Designing a nanobody against Actin-binding Rho-activating protein

This site on Actin-binding Rho-activating protein is built largely from loops, with many acidic side chains, several basic ones and a few hydrophobic ones. Its charged groups and exposed backbone are comfortable in water, so a binder that covers them has to replace the interactions it displaces. Here the binder is a nanobody, a single antibody domain with three binding loops called CDRs. Every structure below is predicted and every binding outcome is inferred from those predictions, with nothing measured.

Target sequence: MRGKDAHAHIGKEMEELCLVIRNTGKKEQDGQVRITFKQLFDRYVTISNKLVGVLLRARKYGLVDFEGEMLWQGKDDSVVITLFEDKDYPGIS

Starting nanobody: QVQLVESGGGLVQPGGSLRLSCVASGFTVSTYRMNWFRQAPGKEREFVAGVYGPSGRTYYADSVKGRFTVSRDDAKNTVYLQMNSLKPEDTGVYYCKRLSTYYTPSLWGQGTQVTVSS

The two are predicted to dock like this:
Amino acid sequence: MRGKDAHAHIGKEMEELCLVIRNTGKKEQDGQVRITFKQLFDRYVTISNKLVGVLLRARKYGLVDFEGEMLWQGKDDSVVITLFEDKDYPGIS
Amino acid sequence: QVQLVESGGGLVQPGGSLRLSCVASGFTVSTYRMNWFRQAPGKEREFVAGVYGPSGRTYYADSVKGRFTVSRDDAKNTVYLQMNSLKPEDTGVYYCKRLSTYYTPSLWGQGTQVTVSS
Repeated sequence: MRGKDAHAHIGKEMEELCLVIRNTGKKEQDGQVRITFKQLFDRYVTISNKLVGVLLRARKYGLVDFEGEMLWQGKDDSVVITLFEDKDYPGIS
Repeated sequence: QVQLVESGGGLVQPGGSLRLSCVASGFTVSTYRMNWFRQAPGKEREFVAGVYGPSGRTYYADSVKGRFTVSRDDAKNTVYLQMNSLKPEDTGVYYCKRLSTYYTPSLWGQGTQVTVSS
């Protein structure tokens, strides 16, 4: 997460990403929502071809996390993406 | 039962260094977003630094970049804040926070006092 302004105003593409992950992923015992890259990619086929770019940007802003510098279809299908969206991140404190 | 316990605060001269520790119990720090906040008297708590998720990606407030380093020792379930080149404006109570998830509430530690005074 970088600065107060970035957290207070995320773009529509990142908002959509968070919604898709929340609605399609699995709520786990620690209260976090997780989805594999393959599951998310398959869901995004009908949405846009920008998924990897939006994921990298969302991670830069602290909204998601996943291992690796990049995500490649096939190779990274099993990589787990964690959604960090929460109520305690309203931007400026 | 979950908790966060901060330690390592103290009195230090301008230009000095301190290392804060935040020991977590009852959950694994490496899967959450873990932040440091600070609060000066009469002011609101402000974000200082964070270390998030298995990747361990770090984030910093502009006012501390280059001077502070947040890190994590997963074997000890502990988050650290290394504070260098301290200034009087860094004075305050430093809190460790486990940020909420969509389904799980946030958790605060009790805080540790840092005083930077000439």

Numbering is sequential along each chain and follows no antibody scheme. At the start, the nanobody's Arg33 in CDR1 forms a salt bridge with target Asp86. In CDR2, Tyr52 lies against target Gly62 and Phe84, while CDR3 reaches the target loops around Gly31 and Asp86. Each candidate is made from the running best, initially this design, and compared with it.

The first candidate carries L99G in CDR3, and computed binding goes up. Leu99 has no steady target contact, and glycine only grazes target Asp86. The pose shifts, however: the binder's Ser100 gains a backbone hydrogen bond to Asp86, and its Arg33 bonds to the backbone of target Gly62. Removing the leucine probably lets neighbouring residues settle more favorably. L99G is carried forward.

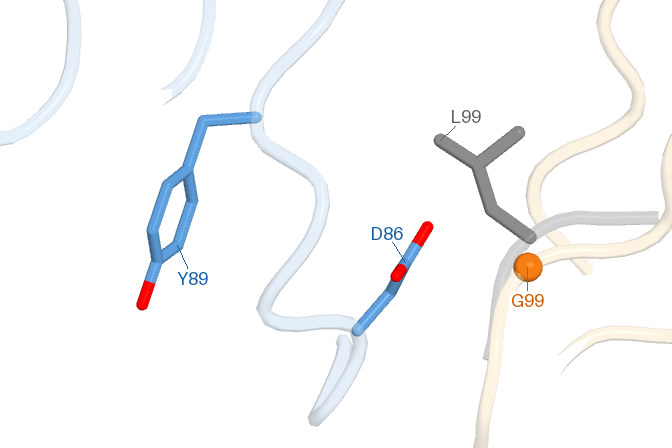
L99G beside target Asp86 and Tyr89, with the old side chain gray, the new one orange and target residues blue. Dashes in these pictures mark polar contacts in a single prediction; a bond that most other predictions lack is treated as absent in the text.

With S55T in CDR2, computed binding stays about level. Threonine still hydrogen-bonds to target Asp65 and adds packing against Asp65 and Glu67, but serine's backbone hydrogen bond to Asp65 disappears. The gains and losses may cancel, and Ser55 stays.

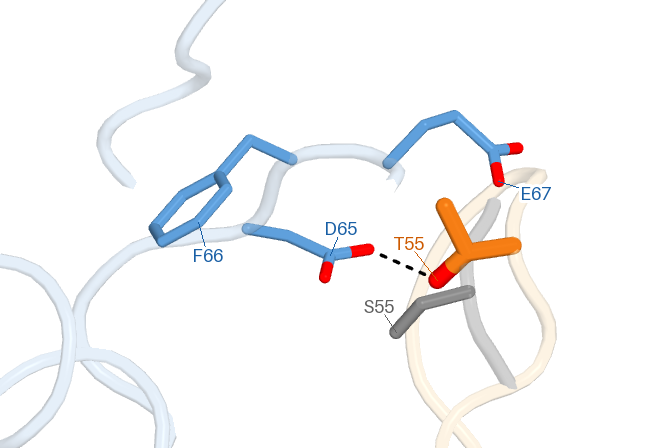
S55T with target Asp65, Phe66 and Glu67.

Y59M, also in CDR2, is expected to reduce affinity. The binder's Tyr59 hydrogen-bonds to the backbone of target Arg59 and rests on target Gly62. Methionine gives up both and meets target Tyr61 instead. A rigid ring tipped with a hydroxyl seems better suited to this exposed backbone than a flexible chain with no hydrogen-bond donor. The tyrosine is retained.

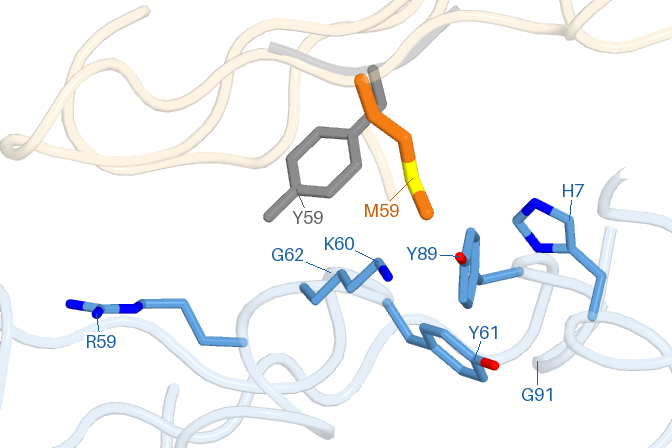
Y59M with target residues including Arg59, Lys60, Tyr61 and Gly62.

When CDR3 receives S100Y, computed binding goes down. Ser100 hydrogen-bonds to target Asp86 through both its side chain and its backbone. The tyrosine candidate cannot be placed reliably on the target, so its contacts are unknown, though the ring may simply be too large here. The change is dropped.

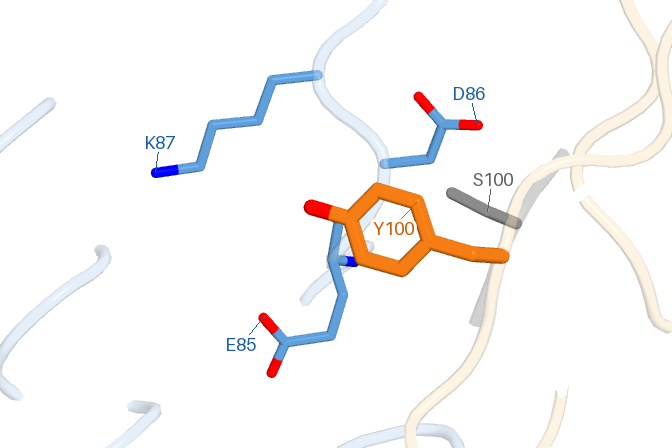
S100Y with target Glu85, Asp86 and Lys87.

The CDR3 pair T101V+Y103L is expected to reduce affinity. In the running best, Thr101 lies against target Asp30 and Gly31, and Tyr103 against target Gln29 and Gly31. Both changes remove a hydroxyl beside this polar turn, but the candidate has no dependable pose, and the result cannot assign the loss to either. Neither is kept.

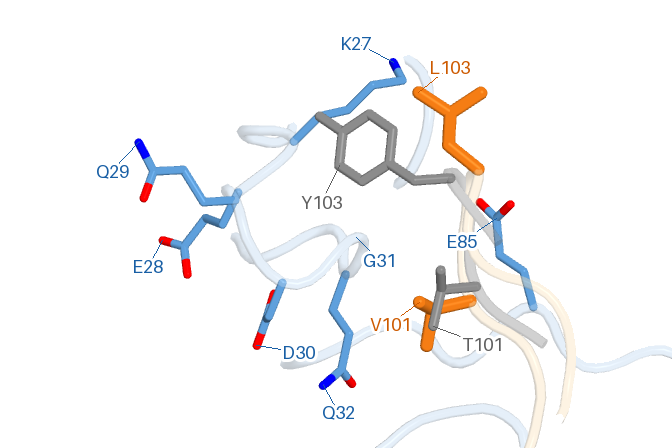
T101V+Y103L with the target stretch from Lys27 to Gln32 and Glu85.

R33K+Y102W alters CDR1 and CDR3 together, and computed binding goes up. Like the arginine, Lys33 packs against target Phe84 and Asp86 and bonds to the backbone of Gly62. It lacks the salt bridge to Asp86 in this model, but adds hydrogen bonds to the target backbone at Asp86 and Asp88, while the binder's Lys97 takes up a salt bridge with Asp86. Trp102 preserves the tyrosine's contacts with target Lys27 and Gly31, spreads its larger ring onto target Arg22, Val33 and Glu85, and hydrogen-bonds to Glu85. Either change could account for the gain, and both enter the running best.

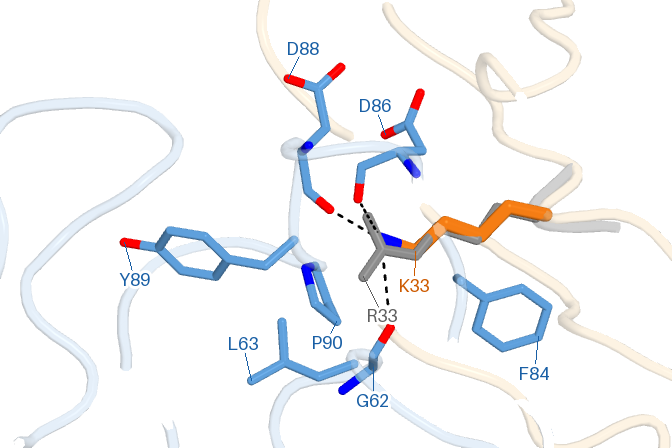
R33K with target residues including Gly62, Phe84, Asp86 and Asp88.

K97R, at the base of CDR3, is expected to enhance affinity. Lys97 forms salt bridges with target Asp86 and Asp88, whereas arginine keeps the one to Asp86 and lies against target Tyr89. Its flat guanidinium group can pair with a carboxylate and pack against a ring at once, which plausibly explains the gain. The binder's Lys33 now bonds to the Tyr89 backbone and releases those of Gly62 and Asp86. The framework joins in too, with Phe37 meeting target Tyr89 and Phe47 meeting target Ile92. Arg97 is carried forward.

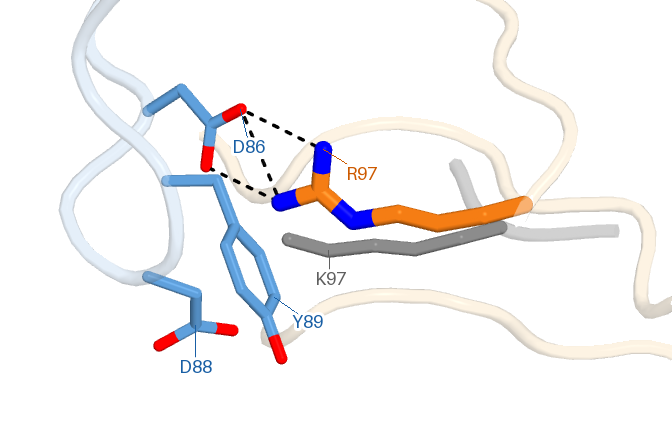
K97R with target Asp86, Asp88 and Tyr89.

T101G leaves computed binding about where it was. Thr101 rests on target Gly31, while glycine only brushes Gly31 and Glu85. The threonine's packing therefore appears to contribute little, and the running best is unchanged.

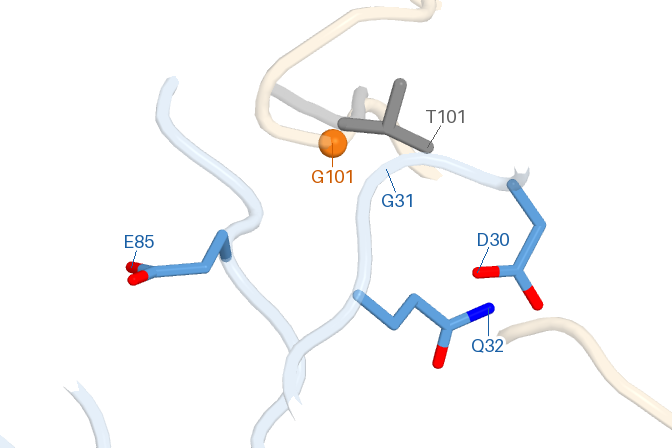
T101G with target Asp30, Gly31, Gln32 and Glu85.

Combining two earlier changes as S55T+T101G makes little difference to computed binding. Thr55 again trades a backbone hydrogen bond for packing on target Asp65 and Glu67, and Gly101 makes only glancing contact around target Gly31. Two individually neutral changes show no benefit together, and neither is adopted.

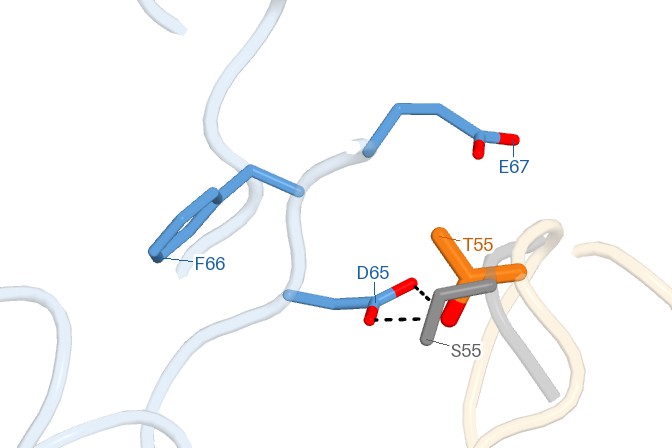
S55T beside target Asp65, Phe66 and Glu67.

With P54E+Y59V in CDR2, computed binding goes down sharply. Pro54 sits at the edge of target Asp65 and Glu67, where a glutamate could be repelled. Tyr59 by now packs against target Lys60, Gly62 and Ile92 as well as bonding to the target backbone, and valine has neither its reach nor its hydroxyl. Both explanations are tentative, because the changes come together and no trustworthy pose emerges. The pair is discarded.

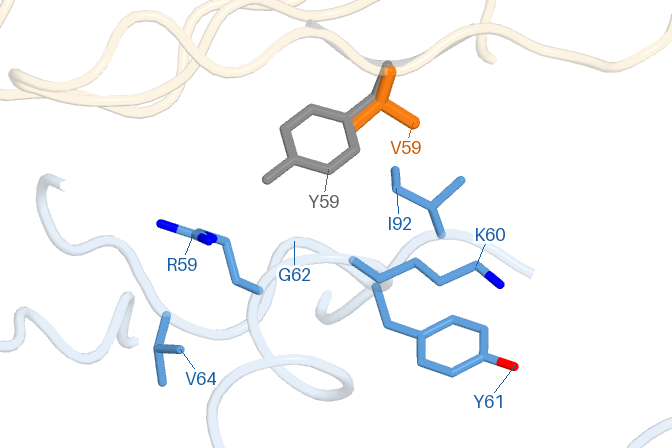
Y59V laid onto the earlier design's pose, with target residues including Arg59, Lys60, Gly62 and Ile92.

T101R is expected to reduce affinity greatly. Where threonine simply rests on target Gly31, arginine forms a salt bridge with target Asp30, bonds to its backbone and packs along the turn to Gln32. It also brings its positive charge close to target Arg34, and the binder's Tyr103 loses contact with target Gln29. Repulsion and the cost of confining a long charged side chain may outweigh the additions, so a richer set of contacts need not mean a better design. Thr101 remains.

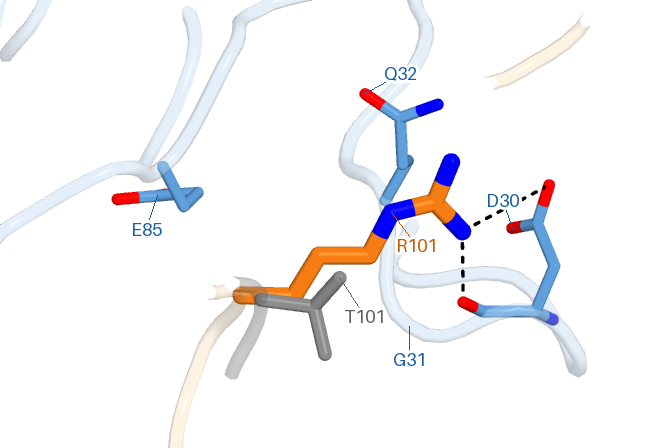
T101R with target Asp30, Gly31, Gln32 and Glu85.

S100N sends computed binding down. In the running best, Ser100 hydrogen-bonds to target Asp86 and to the backbone of Lys87 and Asp88, but asparagine merely leans on Asp86. The binder's Lys33 also loses its salt bridge to Asp86, and both Lys33 and Phe37 lose their hold on target Tyr89. Polarity alone is apparently insufficient where a short hydroxyl fits so closely, and serine is kept.

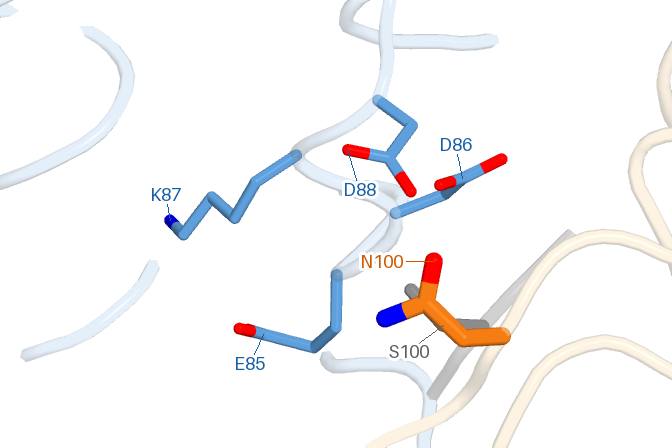
S100N with target Glu85, Asp86, Lys87 and Asp88.

Y103L on its own is expected to leave affinity much the same. Tyrosine covers target Lys27, Gln29 and Gly31, while leucine reaches only Gly31, and new contacts elsewhere, such as binder Phe47 on target Ser93, may compensate. This hints that the earlier loss with T101V+Y103L involves the valine or the pairing, although the running best has changed since then. Tyr103 stays.

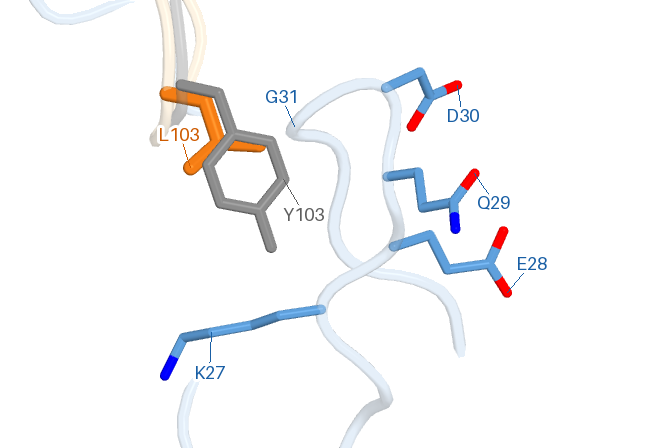
Y103L with the target stretch from Lys27 to Gly31.

For P54K+W102F, computed binding holds roughly steady. Lys54 makes a backbone hydrogen bond to target Asp65, which proline only brushes, but forms no salt bridge. Phe102 keeps the packing on target Lys27 and Gly31 and the backbone pairing with Gly31, while losing contact with Glu85. The effects may be small or may offset each other, and neither change is taken up.

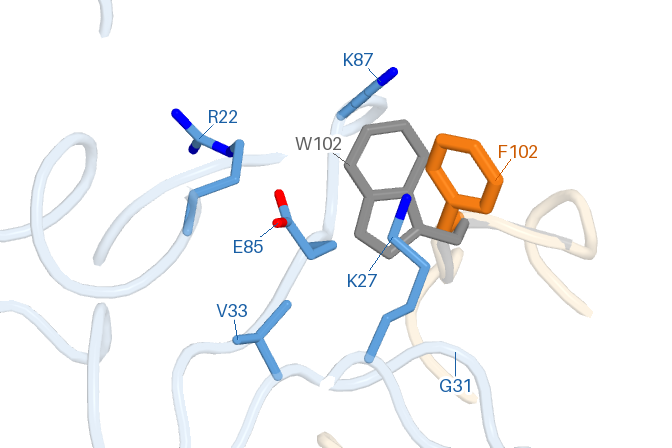
W102F with target residues including Arg22, Lys27, Gly31 and Glu85.

The CDR2 pair G53L+Y59K is expected to reduce affinity by a wide margin. Leu53 adds bulk yet, like glycine, hardly meets target Asp65 and Phe84. Lys59 bonds to the backbone of target Lys60 and touches Ser93, abandoning the tyrosine's packing on Lys60, Gly62 and Ile92. Farther away, the binder's Ser100 loses its backbone hydrogen bond to target Asp86. Losing the ring is a likely contributor, given Y59M, but leucine could also strain the loop. Both changes are set aside.

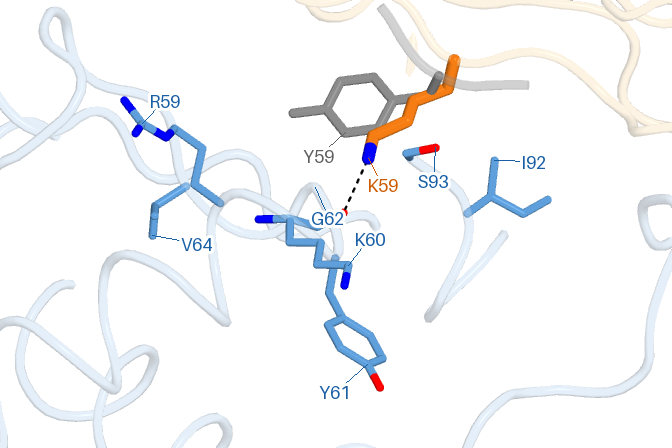
Y59K with target residues including Arg59, Lys60, Gly62, Ile92 and Ser93.

Under R97Y, computed binding goes down steeply. Tyrosine still packs against target Tyr89 and even hydrogen-bonds to Asp86, but it cannot reproduce arginine's salt bridge. In CDR2, Ser55 loses its backbone bond to target Asp65 as Arg57 gains a salt bridge there. Taken together, lysine, arginine and tyrosine suggest that position 97 needs positive charge first, with packing as an added benefit. Arg97 is retained.

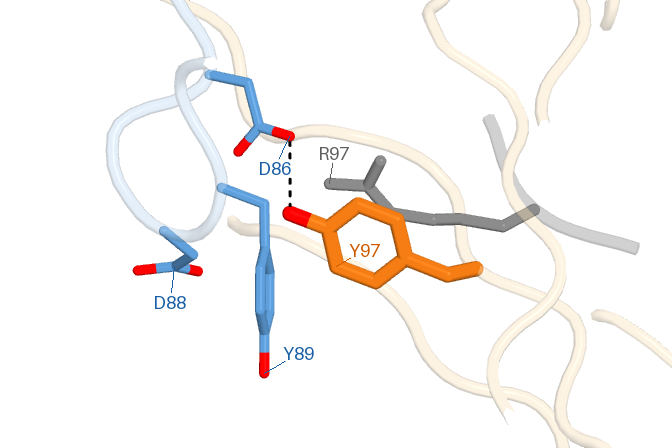
R97Y with target Asp86, Asp88 and Tyr89.

Y32F in CDR1 has no clear effect on computed binding. Either ring lies against target Asp30, and phenylalanine also touches target Gln32. The hydroxyl seems dispensable, but removing it brings no advantage, so the running best stands.

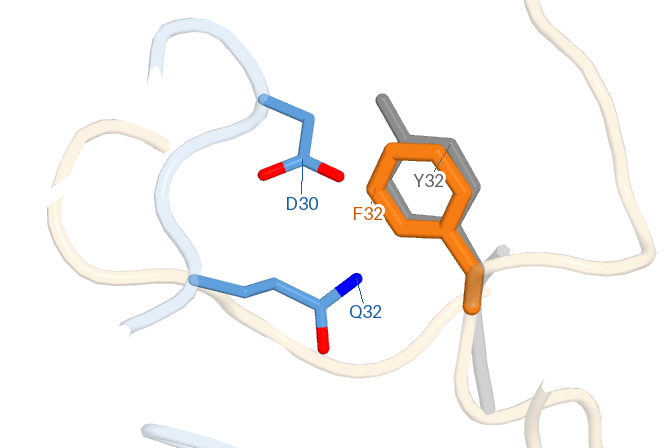
Y32F with target Asp30 and Gln32.

With W102R, predicted affinity is about unchanged. Arginine loses tryptophan's packing on target Lys27, Gly31 and Glu85 and its backbone pairing with Gly31, and it approaches the like charge of target Arg22. These contacts do not explain the neutral result, which is a reason for caution about crediting tryptophan with the gain from R33K+Y102W. Trp102 stays in place.

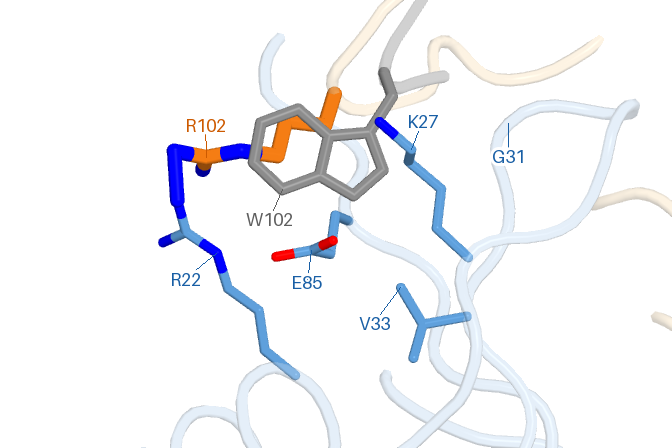
W102R with target Arg22, Lys27, Gly31, Val33 and Glu85.

S100H+S106R in CDR3 is expected to reduce affinity. His100 keeps the hydrogen bonds to target Asp86 but loses those to the backbone of Lys87 and Asp88. Ser106 hydrogen-bonds to target Asp88, whereas arginine finds no steady partner despite its complementary charge. The binder's Lys33 also loses its salt bridge to Asp86. This resembles S100N and fits a size limit at position 100, although either change could be responsible. Neither is kept.

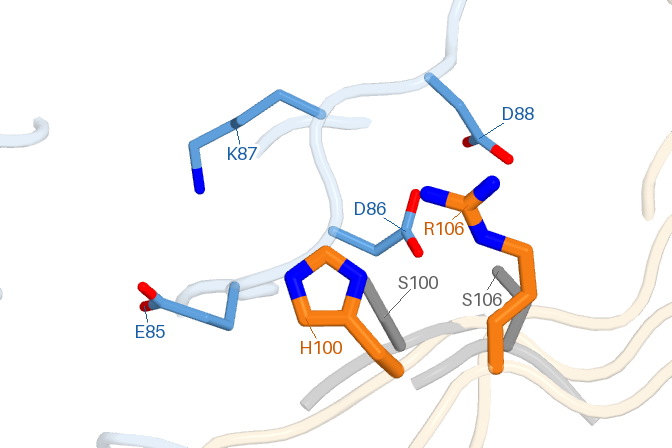
S100H+S106R with target Glu85, Asp86, Lys87 and Asp88.

The best design overall carries R33K+K97R+L99G+Y102W. Its computed binding is far above that of the starting nanobody, and its interface is predicted with confidence.

Final nanobody: QVQLVESGGGLVQPGGSLRLSCVASGFTVSTYKMNWFRQAPGKEREFVAGVYGPSGRTYYADSVKGRFTVSRDDAKNTVYLQMNSLKPEDTGVYYCRRGSTWYTPSLWGQGTQVTVSS

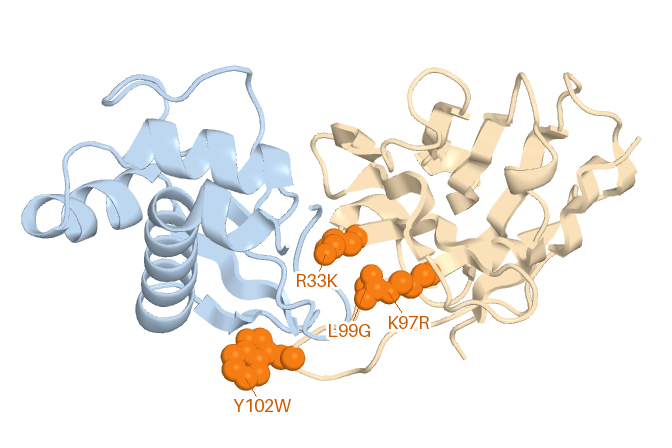
The whole final complex, with the target pale blue, the binder pale orange and the side chains that differ from the start as orange spheres.

The predictions favor a binder organized around target Asp86 and the loop that follows it. Positive side chains at binder positions 33 and 97 pair with that aspartate, and arginine is preferred at 97, where it also meets target Tyr89. Position 100 favors a small serine that bonds to both the carboxylate and the nearby backbone, with glycine preferred to leucine beside it at 99. Aromatic residues surround this polar centre: framework Phe37 and Trp108 lie on target Tyr89, while Phe47, Tyr52 and Tyr59 lie on target Ile92. Position 59 favors tyrosine, which combines that packing with a hydrogen bond to the target backbone. Small hydroxyl side chains at 55 and 106 engage target Asp65 and Asp88, with threonine serving as well as serine at 55.

The binder positions facing the target turn around Gly31 are more forgiving, accepting phenylalanine at 32, glycine at 101, arginine at 102 or leucine at 103 without a predicted gain or loss. What the predictions disfavor is enlarging Ser100, replacing Tyr59, exchanging the charge at 97 for a neutral ring, or placing arginine at 101 near target Arg34.